# Mutating a minibinder against a Rhodothermus PAS domain

A leucine sits on a loop among arginines and histidines, a greasy spot on a largely polar face of our target, a PAS domain S-box-containing protein from Rhodothermus.

Target sequence: MRPLSALCSEPVSLVVDREGVIRSVSPGHMGWLRAGRHRLLGHPWWELIHPNDRQQVVQRVRSMQRGQEKPEGWRVRVRSGSGTWRWIQMTAKRQPGGFIRLSLNQMNVAG

Starting minibinder, 88 residues: MKIEDLKPIIAYYEEEPEPVVIFSYTERKGDKETEFRFFFESPNNVNVYVYRYNGNGIPEKEEKLPYTPEIKELIKELRERFKKIISQ

Structure prediction before any mutation:
């Protein structure tokens, strides 16, 4: 049986289309993110991102879609289903058809 | 709100082969936006959500709407569109 802390730290993966709309979500969405599938699917992914972080992270993902930036990962704040902002590490990986897979991982507290 | 103003979004849960379809409509009043979403997981499994946004781009509230007569009528019409989409 997995410890409860491991369940809370499960990564969340989103597949977004060319317009940034979330078209697919991994099973871990109810862990630390506490966001039901109905809240995630069909919304632009940047709605999860803190307003002060949005412009930079959206531009970085778009640059990666154009082949201009390495997918090293970014520290951003995301809003959980409980309304709290959490620092996470986001990575992005190009997918067929111009889609992007965004991986959202809870950061280690040492960071 | 007119039925043709609701645009479909086809999406998936990664672990499930069947698509879901979201029909959404946004009303704007001043700097506030209200988004209505009809979230179809199957012909007879639909939930209606409302999201309210203030002028700073931060969503304030999510509500699940009850099935009022008006909502039920919209669901009936959207169900036919849903069936047509998933049968393609």
């Amino acid at each position: 049986m997995r410890p409860l802390s491991a369940l809370c730290s499960e990564p969340v993966s989103l597949v977004v289309d060319r317009e940034g709309v979330i078209r697919s979500v991994s099973p871990g969405h109810m862990g630390w993110l506490r966001a039901g599938r109905h809240r995630l699917l069909g919304h632009p992914w940047w709605e999860l991102i803190h307003p002060n972080d949005r412009q930079q992270v959206v531009q970085r993902v778009r640059s990666m879609q154009r082949g201009q930036e390495k997918p090293e990962g970014w520290r951003v704040r995301v809003r959980s289903g409980s309304g709290t902002w959490r620092w996470i590490q986001m990575t992005a990986k190009r997918q067929p058809g111009g889609f992007i897979r965004l991986s959202l991982n809870q950061m280690n507290v040492a960071g | 709100m007119k039925i043709e103003d609701l645009k479909p979004i086809i999406a998936y849960y990664e672990e499930e082969p069947e698509p879901v379809v979201i029909f959404s409509y946004t009303e704007r009043k001043g700097d506030k936006e209200t988004e209505f979403r009809f979230f179809f997981e199957s012909p007879n499994n639909v939930n209606v959500y409302v999201y309210r946004y203030n002028g700073n781009g931060i969503p304030e509230k999510e509500e699940k709407l009850p099935y009022t007569p008006e909502i039920k009528e919209l669901i009936k019409e959207l169900r036919e569109r849903f069936k047509k989409i998933i049968s393609q």

The structures here are computed, so every effect on binding is a prediction rather than a measurement. Each candidate mutates the parent, the best binder so far, and is compared with it.

## E16D

Q: Binder loop residue E16 forms a salt bridge with target R37. What does shortening it with E16D do?

A: It is expected to hurt, so the parent stays. D16 has no steady target contact, probably for lack of reach, and hydrogen bonds to target L41 and H43 vanish elsewhere.

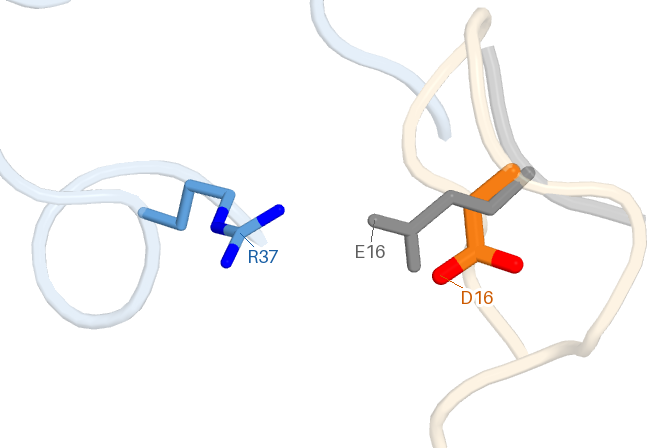
E16D near target R37, with the old side chain gray, the new one orange and target residues blue. Throughout, dashed lines are the polar contacts of just the one model drawn; the description keeps to bonds found in a majority of the models.

## V20I, F39Y and Y49W

Q: On the binder's strands, V20 grazes target L41, F39 lies against target R37, H38 and L41, and Y49 meets target H38. What comes of V20I, F39Y and Y49W?

A: Together they are expected to help, and this candidate becomes the parent. Y39 hydrogen-bonds to target H43 and the backbone of H38 and L41, while W49 keeps H38 and I20 makes only glancing contact. The added hydroxyl plausibly contributes, though no mutation is isolated.

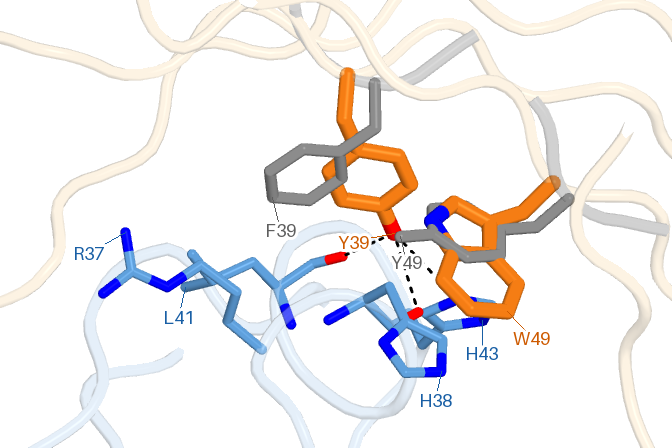
F39Y and Y49W with target R37, H38, L41 and H43.

## A11I, I22L and E62R

Q: Strand residues A11 and I22 touch target L41, A11 also meets target R23, and loop residue E62 engages target H38 and R39. How do A11I, I22L and E62R fare?

A: They are expected to hurt badly and are dropped. No reliable binding position emerges. Crowding around target L41 and repulsion from target R39 are both possible causes.

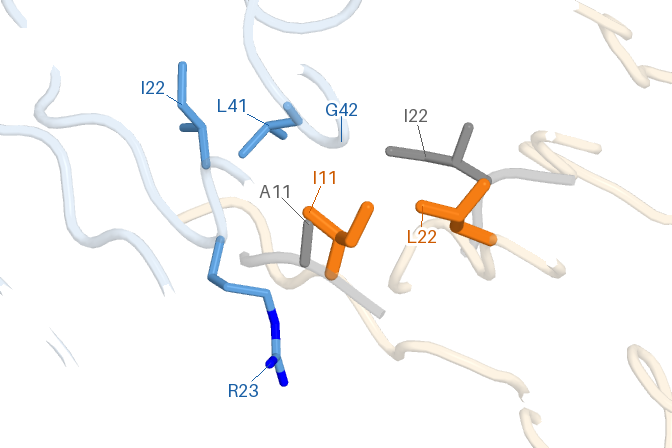
A11I and I22L beside target R23, L41 and G42.

## E14S, R37M and P59E

Q: Loop residue E14 contacts target V25, S26 and R101. The binder's R37 rests on target G42 and H43, and P59's backbone bonds to target R79. What about E14S, R37M and P59E?

A: The parent stays, as this set is expected to hurt greatly. The binder's placement becomes uncertain, perhaps partly because methionine cannot replace arginine's hydrogen bond to the target backbone.

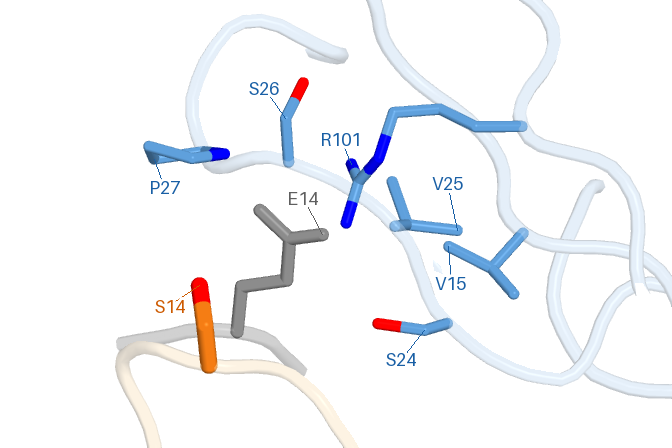
E14S laid onto the parent's pose, near target V25, S26 and R101.

## Y13D

Q: Y13, on the binder's first strand, touches target P27, H29 and R37. What happens when Y13D trades its ring for an acid?

A: The trade is expected to help and is carried forward. D13 sits against target V25 and forms a salt bridge with target R37, while binder E16 loses its own. A compact acid on the strand seems a good partner for that arginine.

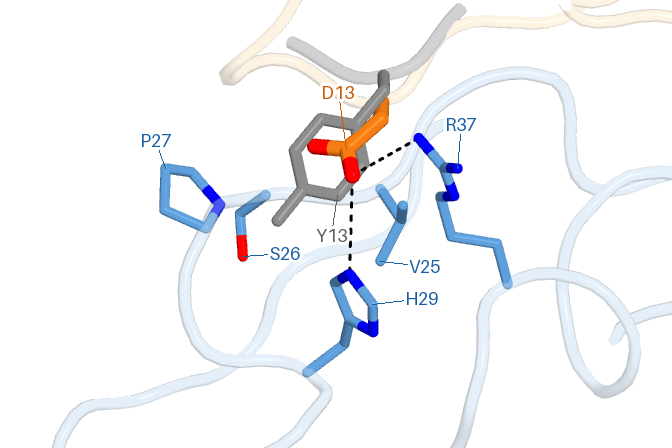
Y13D among target V25, P27, H29 and R37.

## Y12N, D13Y and E14D

Q: Y12 pairs its backbone with target R23 and V25, while D13 and E14 form salt bridges with target R37 and R101, respectively. Where do Y12N, D13Y and E14D lead?

A: They are expected to hurt severely, and none is kept. N12 loses the bond to target V25, and both salt bridges go, although binder E15 picks up R101. Undoing Y13D probably explains part of the loss.

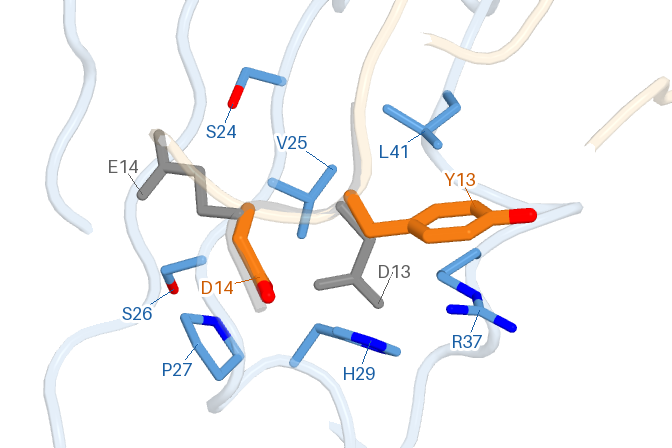
E14D and D13Y with target V25, P27, R37 and L41.

## A11E, E14K and E41R

Q: A11 touches target R23 and L41, E14 pairs with target R101, and strand residue E41 with target R37. What follows from A11E, E14K and E41R?

A: Expected to hurt heavily, this candidate is discarded. It has no dependable pose, possibly because positive charges now face arginines and an acid faces leucine.

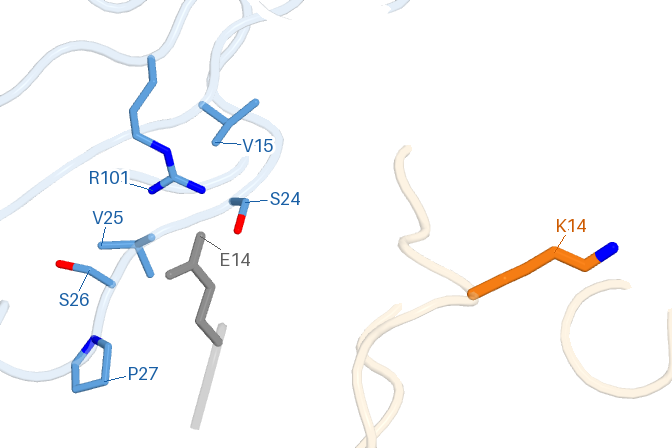
E14K overlaid on the parent's pose, near target S24, V25 and R101.

## E14G

Q: E14 contacts target S24, V25, S26 and R101. What if E14G removes its side chain?

A: Predicted binding is about the same, and the parent stays. G14 keeps the backbone bond to target V25, while its neighbours gain contacts with target G28, H29 and R37, which may offset the loss.

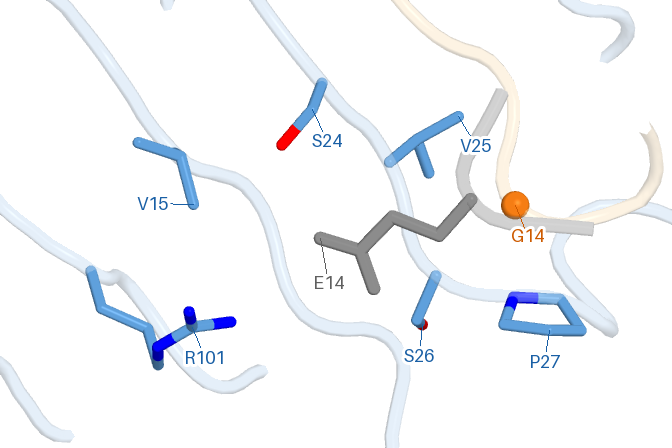
E14G beside target S24, V25, S26 and R101.

## I10V, E14Q and I22P

Q: I10's backbone bonds to target R23, E14 reaches target R101, and I22 leans on target L41. How does a candidate with I10V, E14Q and I22P do?

A: These mutations are expected to hurt sharply and are left behind. No convincing complex forms. Proline is a suspect, since it lacks a backbone NH and often disrupts strands.

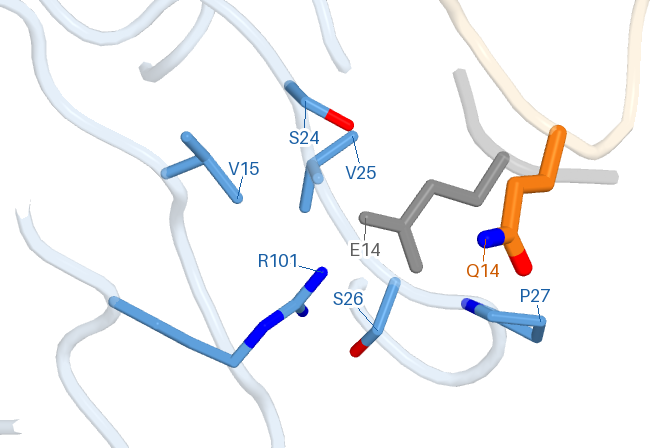
E14Q placed on the parent's pose, near target V25, S26 and R101.

## I9L, E14G and E16L

Q: Strand residue I9 touches target V21, R23 and G42, E14 contacts target S24 through S26 and R101, and E16 now only brushes target R37. What do I9L, E14G and E16L bring?

A: We get a new parent, since the combination is expected to help. L9 keeps only target R23, G14 retains its backbone bond, and L16 lies against target R37, perhaps along its hydrocarbon stem. E14G alone is neutral, so the gain probably involves L9 or L16.

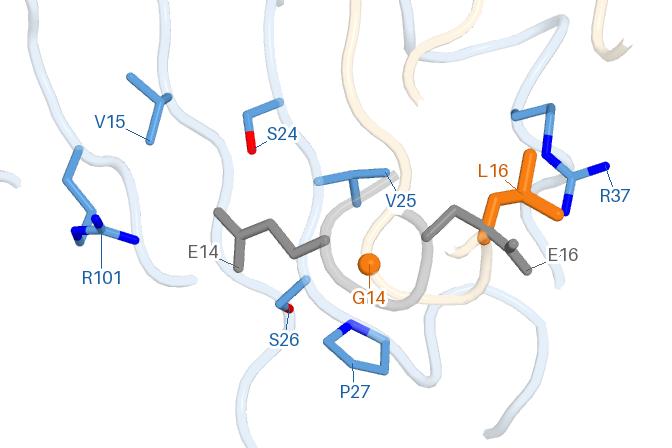
E14G and E16L with target V25, R37 and R101.

## A11D

Q: A11 nestles against target L41. What is the effect of A11D?

A: This single mutation is expected to hurt greatly, so alanine stays. The binder has no trustworthy placement, suggesting that the spot beside the leucine tolerates charge or extra bulk poorly.

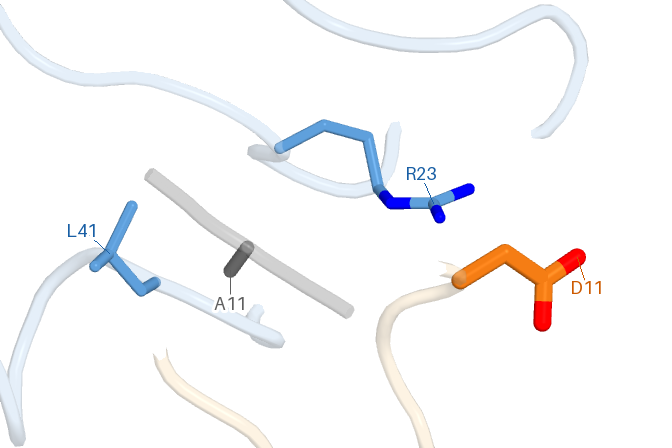
A11D laid onto the parent's pose, beside target R23 and L41.

## D13E, Y51T and I58F

Q: D13 engages target V25, H29 and R37. Strand residue Y51 bonds to target H38's backbone and touches H43, and loop residue I58 meets target P51. What about D13E, Y51T and I58F?

A: The set is expected to hurt and is not kept. E13 preserves the salt bridge and F58 adds target R54 and W85, but T51 loses the hydrogen bond and hardly reaches H43. That loss may outweigh the gains.

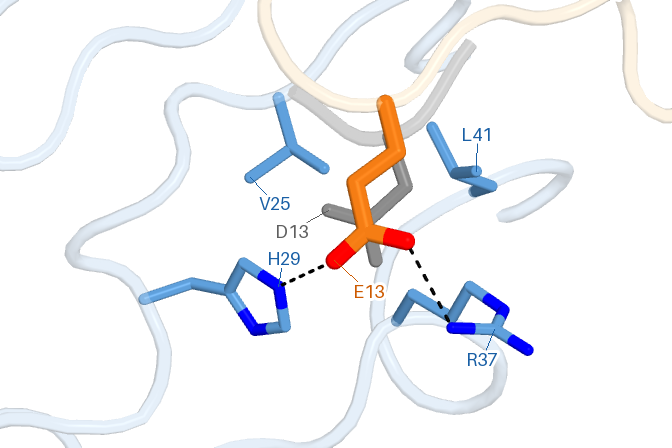
D13E with target V25, H29 and R37.

## E41D

Q: E41 lies against target R37 in a salt bridge. How does the shorter E41D compare?

A: Little change is expected, and the parent remains. D41 keeps both the packing and the bridge, so either acid apparently reaches.

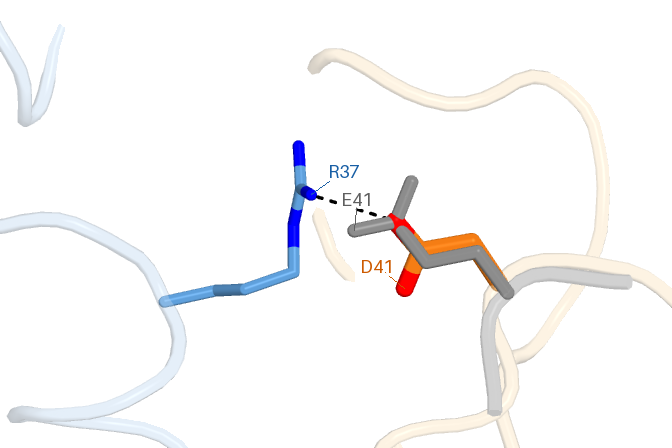
E41D beside target R37.

## L16F

Q: L16 rests on target R37. What does a ring do here, in L16F?

A: It is expected neither to help nor to hurt, so leucine stays. F16 only skims the arginine, but binder I20 gains contact with it, perhaps compensating.

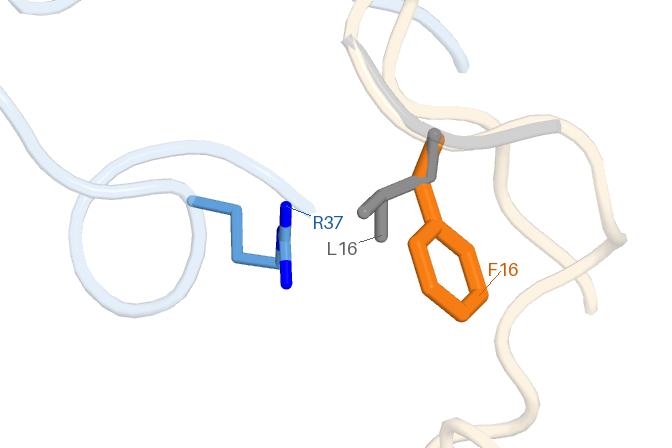
L16F beside target R37.

## E15D, W49Y and K83L

Q: Loop residue E15 contacts target P27 and G28, W49 touches target H38, and helix residue K83 has no steady target partner. What results from E15D, W49Y and K83L?

A: Binding is expected to hold level, and the parent is retained. D15 keeps its contacts and adds a hydrogen bond to target H29, Y49 still meets H38, and L83 stays unengaged. Either ring seems adequate at position 49.

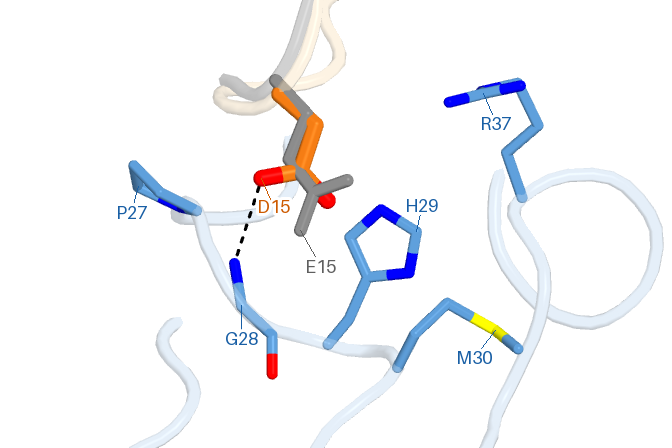
E15D near target P27, G28 and H29.

## I10V, R37F and Y51F

Q: I10's backbone bonds to target R23. Binder R37 bonds to the target backbone at L41 and G42, as Y51 does at H38. How do I10V, R37F and Y51F turn out?

A: They are expected to hurt severely, leaving the parent in place. The pose is unresolved, but phenylalanine cannot supply those side-chain hydrogen bonds, which is one plausible cause.

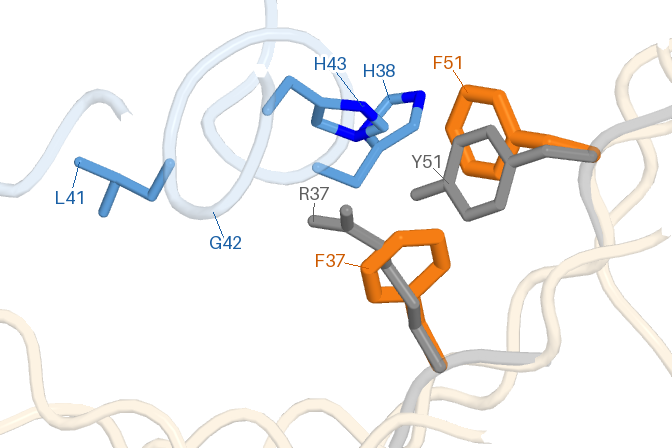
R37F and Y51F overlaid on the parent's pose, with target H38, L41, G42 and H43.

## The resulting design

The overall best carries I9L, Y13D, E14G, E16L, V20I, F39Y and Y49W. It is predicted to bind far better than the start, with a confidently modelled interface.

Final sequence: MKIEDLKPLIAYDGELPEPIVIFSYTERKGDKETEFRFYFESPNNVNVWVYRYNGNGIPEKEEKLPYTPEIKELIKELRERFKKIISQ

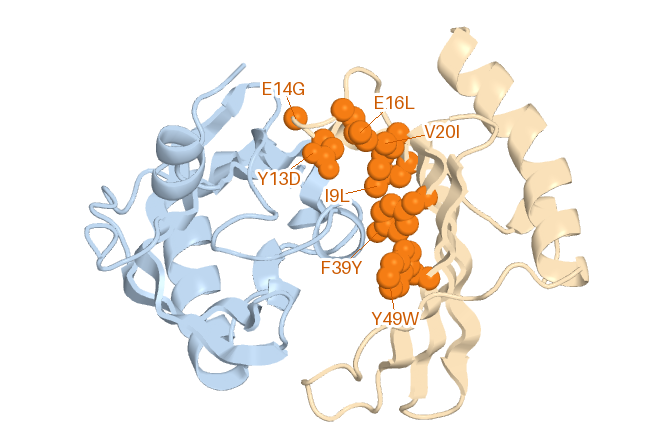
The final complex, target pale blue and binder pale orange, with side chains that differ from the start as orange spheres.

## What this target wants

The predictions favor backbone pairing from binder positions 12 and 14 to target R23 and V25, with no side chain needed at 14. Around target R37, they favor aspartate at binder position 13, either acid at 41, and leucine or phenylalanine at 16. Target L41 appears best served by a small alanine at binder position 11, alongside aliphatic residues at 20 and 22.

Binder R37, Y39 and Y51 supply hydrogen bonds to the target backbone at H38, L41 and G42, while an aromatic ring at 49 and E62 flank target H38. Support for these comes only from combined mutations.

The models argue most directly against aspartate at binder position 11 and, in the starting design, at 16. More tentatively, they disfavor bulk at 11, proline at 22, positive charges facing the target's arginines, and removing the hydrogen-bond donors at 37 and 51.